The target is ThiS, a thiamine biosynthesis protein from Bacteroidales: MKVQVNNKEVEMTPASTLTQLAAQLELPVQGIAIAVNNKMIPRSEWEKFALQENDNLVVIKAACGG

The starting antibody Fv is: VH: QVQLQESGPGLVKPSETLSLTCTVSGGSISSGSYIWGWIRQPPGKGLEWIGSIIVGGATTYNPSLKSRVTISVDTSKNQFSLKMNSMTAADTAVYYCARIDLLPDKSNSRKSFLAFIYWGQGTLVTVSS VL: QSALTQPPSVSGAPGQRVAISCTGSSAKVGDDYYMHWYQQLPRTAPKLLIYGNSNRPSGVPDRFSGSQSGTSASLVITGLQPEDEADYFCQSTLLSEMTQVFGTGTKVTVL

This is the structural model for those sequences.
């Protein structure tokens, strides 16, 4: 399964969730926001949000301090 | 159509705290998962991003202002707010609230960009004794 | 944060072409950086004019165009109209962060 993350292609296991994507990309536990297909997905929904082929993801890190 | 309106005092004394509120109408601040930001513009000068917030998520500040800025959300009032401590004459500016949207690239729908699409009218804040 | 550098002013007669440059000195080059342009009419809030280097939002005339090469971007106005007299700001964005940097601004004067 292929998705776009910050305009770059990433391979994922089929039926992966946002939680699994965050783990695969080694994203920080806090200070992260993820949008899928132009919609921000609340962190409380990540474990149940199944990714699909060609989903477009934007991962935004809170850059405290610059 | 979503509309944003800034409110707060137009005059602040040096060393005091500025408190501004942006009221959102024509849409819910907690729905749609948007990014909400504050920008300022000294009279006759350019734009300076202050900070942004995602409801229920991350808050990010301009590093040059981070030590004295707090952005917060009140979902029950459909508002987000700016507090800026230790105001000086250099902080005199028009303050805007704005909504940041993810906009798709027209030639490649698999690309997206973050841009300020909806702006409030702005409110002038003067710092003077 | 460093502002992006723009010429302070440009001018042109109606119907002419003007170009506004926007140059970053230390901006990271690559796929992560994108330029936006905002138009600010006198005494109004800025309005998004160009996003993602070259995209026009609905309602923006096609005489406005944008491009980006390396750490530099350009806004071009063809067929200059009197209503185009405004301030224009570029903005760079790093897609992976919410940090925002605006240019120094350019006043366009229609002669």
């Amino acid at each position: 399964m292929k998705v776009q993350v910050n305009n770059k292609e990433v391979e994922m296991t089929p039926a992966s969730t946002l939680t699994q994507l965050a783990a695969q990309l080694e994203l920080p536990v806090q200070g992260i926001a993820i949008a899928v297909n132009n919609k921000m997905i609340p962190r409380s929904e990540w474990e149940k949000f199944a990714l699909q082929e060609n989903d477009n993801l934007v991962v935004i890190k809170a850059a405290c301090g610059g | 159509q979503v509309q944003l309106q800034e409110s707060g005092p137009g005059l602040v004394k040096p060393s005091e705290t500025l408190s501004l509120t942006c009221t959102v109408s024509g849409g819910s601040i907690s729905s749609g998962s948007y990014i909400w930001g504050w920008i300022r513009q000294p009279p006759g000068k350019g734009l300076e991003w202050i900070g942004s917030i995602i409801v229920g998520g991350a808050t990010t500040y301009n590093p040059s202002l981070k030590s004295r800025v707090t952005i917060s959300v009140d979902t029950s009032k459909n508002q987000f707010s700016l507090k800026m401590n230790s105001m000086t004459a250099a902080d005199t500016a028009v303050y805007y609230c704005a909504r940041i949207d993810l906009l798709p690239d027209k030639s490649n729908s698999r690309k997206s960009f973050l841009a300020f699409i909806y702006w409030g009218q702005g409110t002038l804040v003067t710092v003077s004794s | 944060q460093s502002a992006l550098t723009q010429p302070p002013s440009v001018s042109g007669a109606p119907g002419q072409r003007v170009a506004i440059s926007c140059t970053g000195s230390s901006a990271k080059v690559g796929d992560d950086y994108y330029m936006h342009w905002y138009q600010q009419l006198p005494r109004t809030a800025p309005k998004l004019l160009i996003y993602g280097n070259s995209n026009r939002p609905s309602g923006v005339p096609d005489r406005f165009s944008g491009s980006q090469s390396g750490t530099s971007a350009s806004l071009v106005i063809t067929g200059l109209q009197p209503e185009d007299e405004a301030d224009y700001f570029c903005q760079s964005t790093l897609l992976s962060e919410m940090t925002q940097v605006f240019g120094t601004g350019t006043k366009v004067t229609v002669l």

The site covers target strands and neighbouring loops, with hydrophobic side chains at Met40, Val58 and Ile60, polar ones at Asn7, Asn38 and Asn56, and a tail of small residues from Ala62 to Gly66. Binder residues are marked VH or VL throughout, and unmarked residues belong to the target. Numbering is sequential along each chain. All structures and binding outcomes here are computed, and none is measured.

The starting design is the first reference. When VH I35Y is introduced, the predicted complex with the target is weaker. VH Ile35, in CDR-H1, rests against Met40. The tyrosine variant yields no reliable structure, so its contacts cannot be read, though the ring may be too bulky here. The swap is dropped.

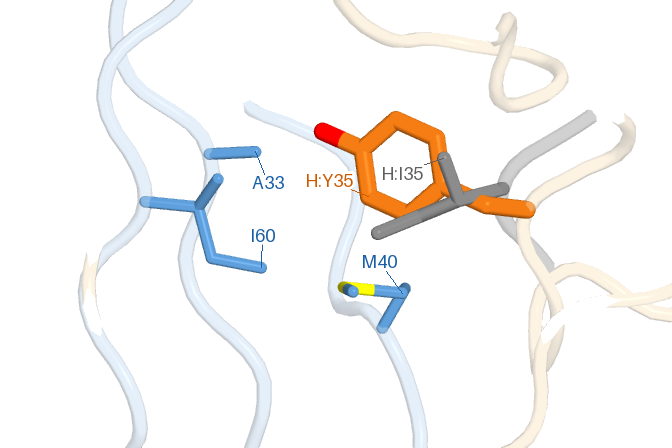
VH I35Y near target Ala33, Met40 and Ile60, with the old side chain gray, the new one orange and target residues blue. Dashes in these pictures mark polar contacts in a single prediction; the text counts only contacts that most of the models share.

The computed binding call for VH S112I + VL L95T is essentially no change. In CDR-H3, VH Ser112 hydrogen-bonds to Asn7, Asn38 and Asn56, and isoleucine trades these bonds for packing against Val58. In CDR-L3, VL Leu95 lies against Asn6, Asn7 and Val58, while threonine only grazes Asn7. Elsewhere, VH Ser33 and VH Arg110 gain hydrogen bonds to the target backbone, and the salt bridge from VL Asp32 to Lys8 breaks. Gains and losses may cancel, and the reference stands.

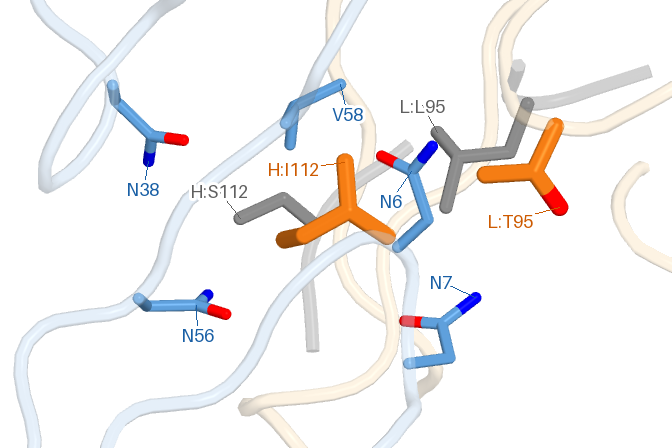
VH S112I + VL L95T with target Asn6, Asn7, Asn38, Asn56 and Val58.

Note on VH A58I: predicted binding goes up. Alanine at this CDR-H2 position reaches only Gly31. Isoleucine also reaches Ile32, Ala33, Ile60 and Ala62, and probably fills a nonpolar patch that a methyl group leaves uncovered. That appears to outweigh a lost contact between VH Pro63 and Gly65. This variant becomes the reference.

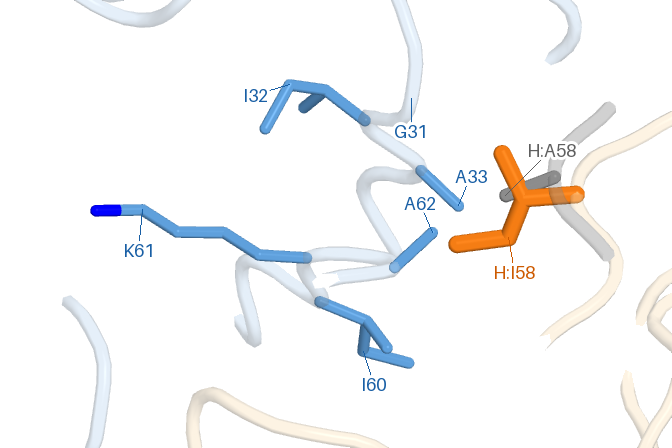
VH A58I with target Gly31, Ile32, Ala33, Ile60 and Ala62.

From what the model says, VH S112Q likely has no appreciable effect on binding. In the current reference, the serine bonds to Asn56 and, through its backbone, to Asn7. Glutamine bonds to Asn38 instead, and the backbone of VH Arg110 picks up Gln4. This looks like an even exchange of polar contacts, and it is not kept.

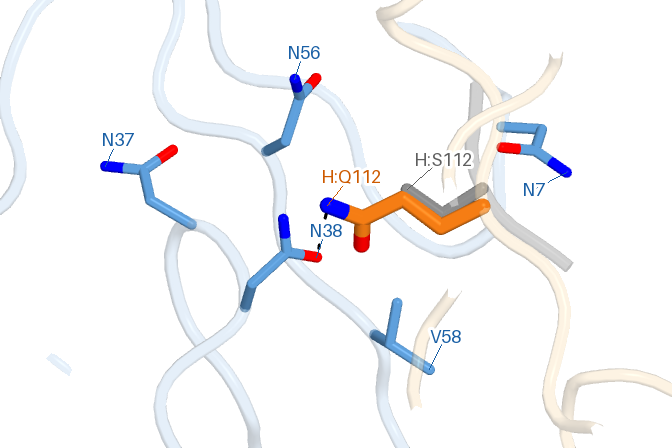
VH S112Q with target Asn7, Asn38 and Asn56.

VH S112H is predicted to render the binder less potent at binding the target. Histidine keeps the hydrogen bonds to Asn7 and Asn56 and adds one to Asn38, while nearby VH Leu114 comes away from Ile60. The contacts give no clear cause, but an extra hydrogen bond is evidently no guarantee of a gain. The reference is unchanged.

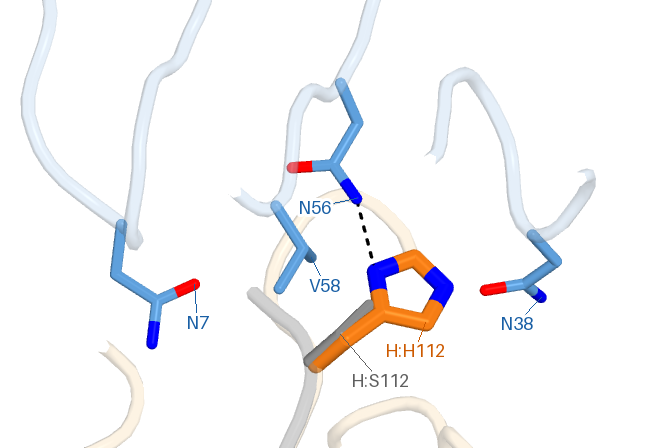
VH S112H with target Asn7, Asn38, Asn56 and Val58.

When VH T60D is introduced, the modelled complex is tighter. Threonine at this CDR-H2 position simply sits against Ala62. Aspartate keeps that contact, extends to Ala63 and hydrogen-bonds to its backbone. A short carboxylate is a good acceptor for backbone amides, which plausibly suits a tail with little side chain to grip. The swap joins the reference.

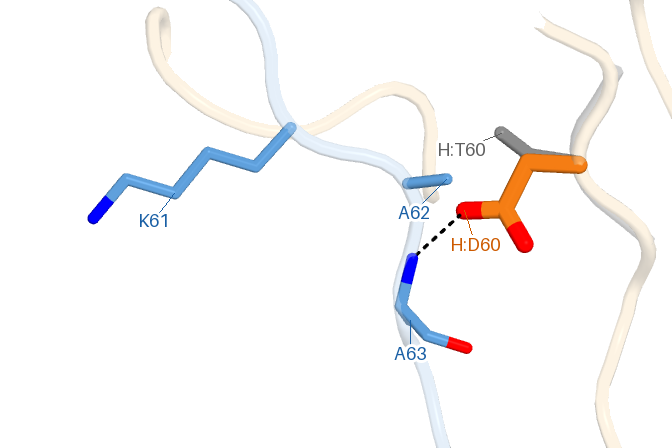
VH T60D with target Lys61, Ala62 and Ala63.

The predicted binding call for VH S112L is a gain. Leucine retains the backbone bond to Asn7 and gives up serine's bond to Asn56. Around it, VH Thr59 forms a backbone bond with Gly66, and VH Arg110 gains one to Gln4 and moves its Asn54 bond onto that residue's backbone. VH Leu114 leaves Ile60, as it does with histidine, so that loss alone cannot explain either result. The benefit may come from the neighbours settling differently. Leucine is carried forward.

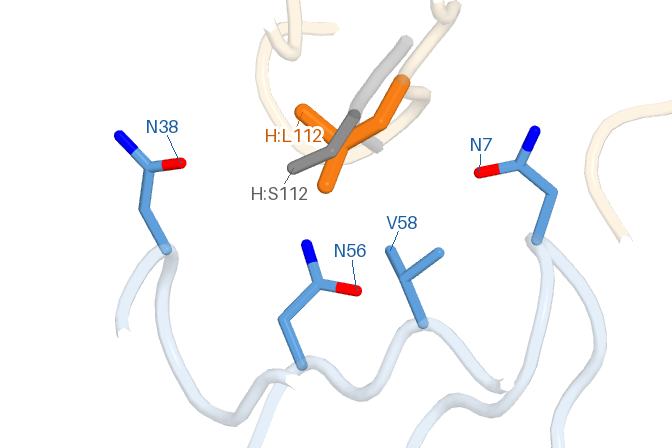
VH S112L with target Asn7, Asn38, Asn56 and Val58.

Note on VH R110P: computed binding goes down. This CDR-H3 arginine bonds through its backbone to Gln4 and Asn56, and it both lies against Asn54 and bonds to that residue's backbone. Proline keeps the Asn56 bond but merely touches Gln4 and loses Asn54. The bond between VH Thr59 and Gly66 also goes. Proline's short reach and lack of an amide hydrogen may both contribute. Arginine stays.

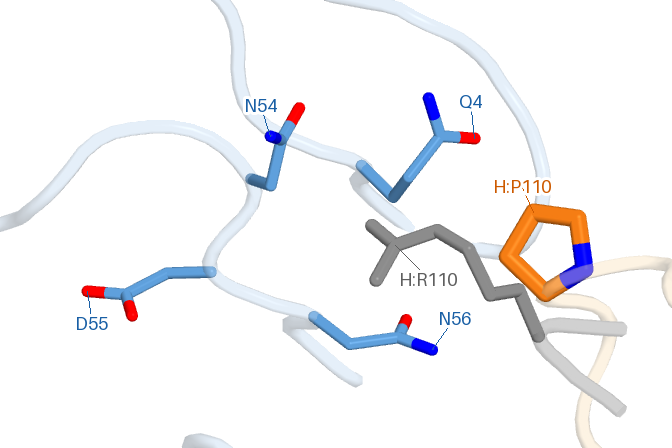
VH R110P with target Gln4, Asn54, Asp55 and Asn56.

According to the model, VH L102F + VH K111R likely enhances binding. Both swaps are in CDR-H3. Phenylalanine adds Ala35 and Met40 to leucine's contacts with Asn38 and Val58, while arginine meets Asn7 just as lysine does. In CDR-H1, VH Gly32 gains a backbone bond with Met40 and VH Ile35 packs against it, as VH Ser33 stops packing against Asn38 and Met40. The ring makes the more visible change, but this step cannot divide the credit. Both swaps enter the reference.

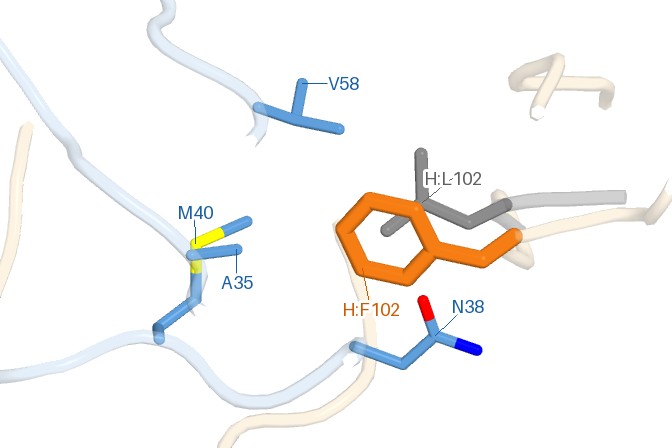
VH L102F with target Ala35, Asn38, Met40 and Val58.

VH T59Y leaves the binder about equally potent in the prediction. The CDR-H2 threonine only skims Ala62, Gly65 and Gly66. Tyrosine lies along both glycines and forms a backbone bond with Gly66, while VH Asp60 gains contact with Ala63 and VH Ile35 loses Met40. Contact with a presumably flexible chain end may be worth little, or the loss may offset it. The swap is set aside.

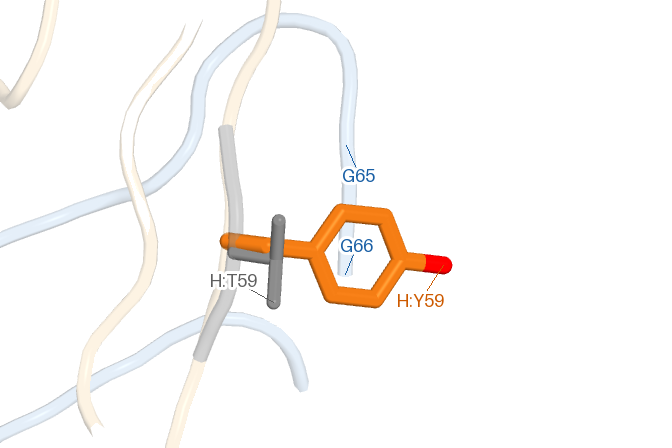
VH T59Y with target Gly65 and Gly66.

When VH F102I is introduced, the predicted complex is about as tight as before. Isoleucine holds only Val58, giving up Ala35, Asn38 and Met40. VH Gly32 and VH Ile35 also release Met40, but VH Ser33 moves against Lys39 and Met40, which may compensate. The aromatic ring therefore seems dispensable in this background, although the reference keeps it.

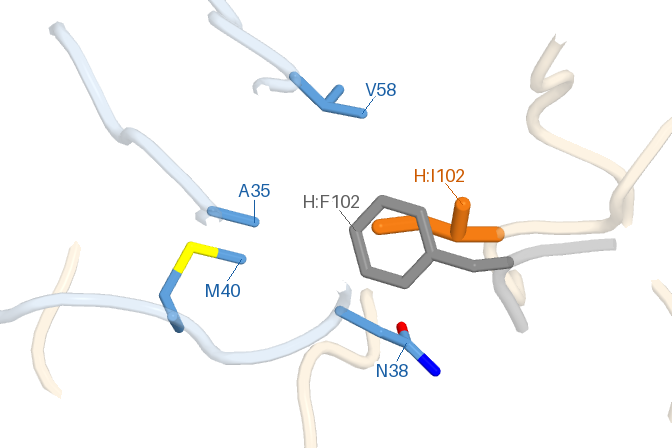
VH F102I with target Ala35, Asn38, Met40 and Val58.

The computed call for VH D60L + VL S96I is a loss of binding. In the reference, VH Asp60 now bonds to the backbone of both Ala63 and Cys64. Leucine cannot do so and rests against Ile60 and Ala62. In CDR-L3, VL Ile96 preserves serine's backbone bond with Lys61 and adds packing there. Bonds from VH Ser33 to Asn38 and VH Arg110 to Gln4 disappear. Losing the hold on the tail is a plausible cause, but neither swap is isolated. Both are dropped.

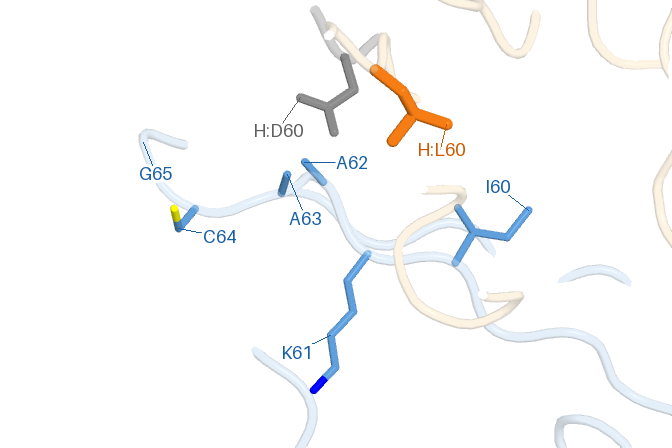
VH D60L with target Ile60, Ala62, Ala63 and Cys64.

Note on VH I58A: predicted binding goes down sharply. Isoleucine spans Gly31, Ile32, Ala33, Ile60, Ala62 and Gly66, whereas the restored alanine scarcely reaches Ala62. VH Asp60 also loses its bond to Cys64, and the CDR-H1 contacts around Met40 rearrange. This reversal suggests that the isoleucine both covers the patch and steadies the contacts around it. VH Ile58 stays.

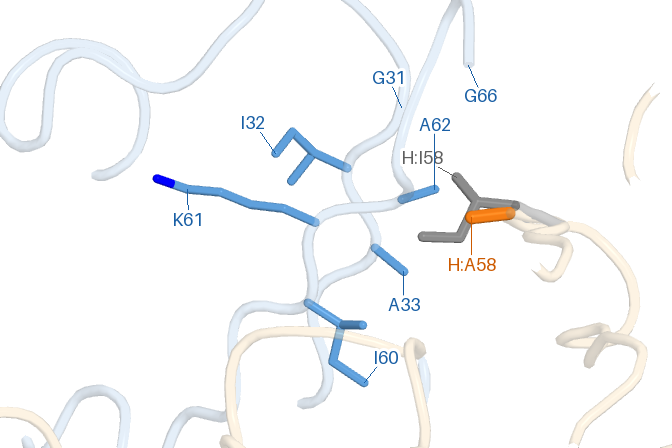
VH I58A with target Gly31, Ile32, Ala33, Ile60, Ala62 and Gly66.

From what the model says, VH R110I likely diminishes binding. Like proline, isoleucine keeps the backbone bond to Asn56, replaces the Gln4 bond with packing and loses Asn54 entirely. Because isoleucine has an ordinary backbone, the shared penalty points to the loss of arginine's long polar side chain more than to anything peculiar to proline. The reference holds.

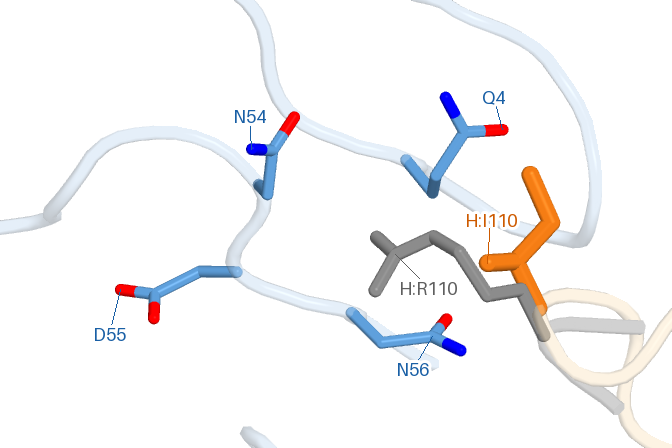
VH R110I with target Gln4, Asn54, Asp55 and Asn56.

VH D60Y + VL E97A is expected to make the binder less potent. Tyrosine exchanges aspartate's bonds to Ala63 and Cys64 for one to the Ile60 backbone, and lies across Ile60, Lys61 and Ala62. Meanwhile VH Ile58 loses Ile60 and Ala62, and VH Ser33 loses its bond to Asn38. In CDR-L3, glutamate only brushes Ile60 and Lys61, while alanine settles against Ala63 and Cys64. The pair is not kept.

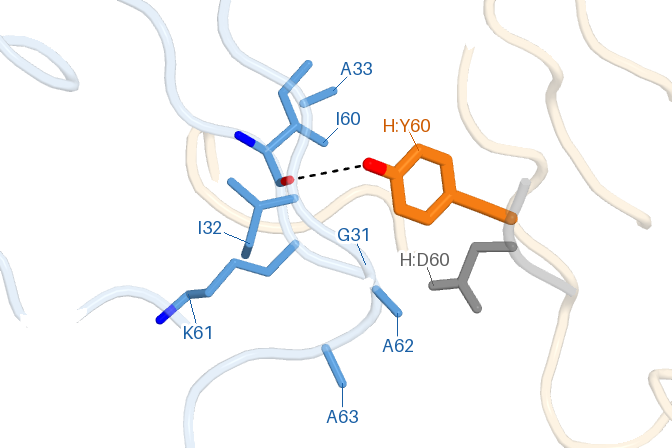
VH D60Y, from the paired swap, with target Ile60, Lys61, Ala62 and Ala63.

When VH D60Y is introduced alone, the modelled complex is again weaker, so tyrosine is enough to cause a loss. It makes the same contacts in place of aspartate's bonds to the tail, and VH Ile58 again parts from Ile60 and Ala62. Framework residue VH Pro63 also leaves Cys64. The ring seems to compete for surface that VH Ile58 already covers. Aspartate remains.

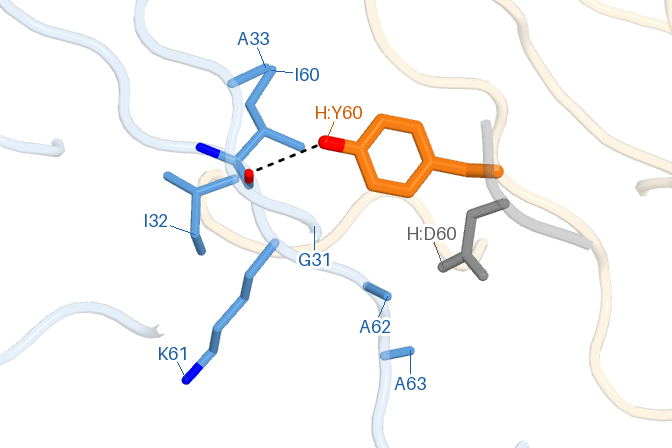
VH D60Y alone with target Ile60, Lys61, Ala62 and Ala63.

The predicted binding call for VL L95Y is a loss. Leucine touches Asn6 and Val58, and tyrosine retains only Asn6. VH Ile54 gains contact with Ile60, but VH Ile58 loses it, and VH Arg110 loses its Gln4 bond and its packing against Asn54. The larger ring probably fits poorly and shifts the heavy-chain loops. The swap is discarded.

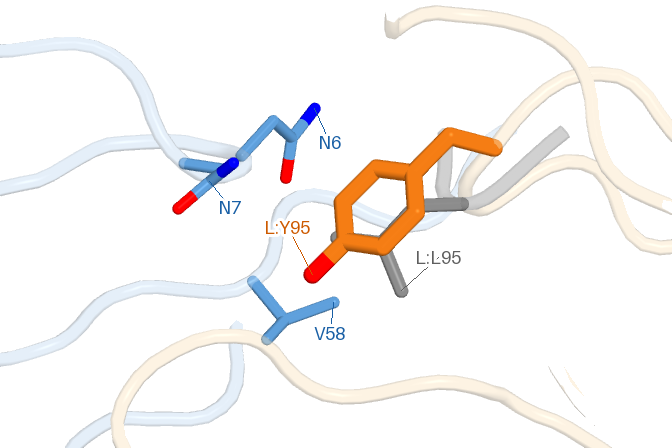
VL L95Y with target Asn6, Asn7 and Val58.

Note on VH F102L + VL E97I: modelled binding goes down. Of phenylalanine's contacts, leucine keeps only Val58, and VL Ile97 stays as marginal to Ile60 and Lys61 as glutamate. VH Gly32 and VH Ile35 release Met40, and VH Pro63 leaves Cys64. VH F102I sheds much the same contacts without penalty, so losing the ring is not a sufficient explanation. The absence of new VH Ser33 packing or the VL swap itself could matter. Neither swap is kept.

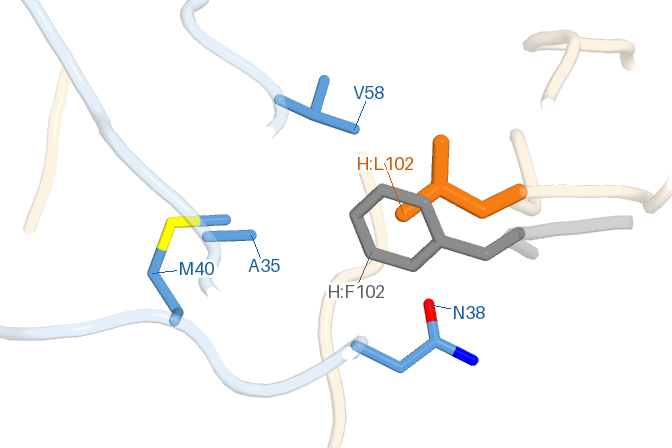
VH F102L with target Ala35, Asn38, Met40 and Val58.

The best design carries VH A58I + T60D + L102F + K111R + S112L with VL unchanged. It is predicted to bind far better than the start, and its interface is modelled with confidence.

Its sequence is: VH: QVQLQESGPGLVKPSETLSLTCTVSGGSISSGSYIWGWIRQPPGKGLEWIGSIIVGGITDYNPSLKSRVTISVDTSKNQFSLKMNSMTAADTAVYYCARIDFLPDKSNSRRLFLAFIYWGQGTLVTVSS VL: QSALTQPPSVSGAPGQRVAISCTGSSAKVGDDYYMHWYQQLPRTAPKLLIYGNSNRPSGVPDRFSGSQSGTSASLVITGLQPEDEADYFCQSTLLSEMTQVFGTGTKVTVL

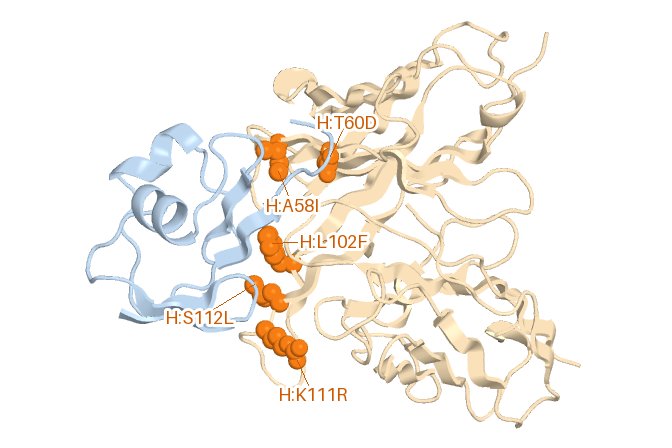
The whole final complex, with the target pale blue, the binder pale orange and the side chains that differ from the start as orange spheres.

Against this target, the predictions most clearly favor a branched hydrophobic side chain at VH 58, where isoleucine covers Gly31 to Ala33, Ile60 and Ala62. Beside it, they favor a short hydrogen-bond acceptor at VH 60, where aspartate holds the backbone of Ala63 and Cys64. In CDR-H3 they prefer arginine at VH 110 for its reach to Asn54, and leucine at VH 112 for reasons the contacts leave unclear. VH 102 accepts phenylalanine or isoleucine against Val58, and arginine at VH 111 is supported only as part of a pair. Aliphatic side chains suit VH 35 against Met40 and VL 95 against Val58.

The predictions disfavor shrinking VH 58 to alanine, placing proline or isoleucine at VH 110, histidine at VH 112, or tyrosine at VH 35, VH 60 or VL 95. An added contact seems to help little if it costs the packing of VH Ile58 or the hydrogen bonds of VH Asp60 to the target's tail.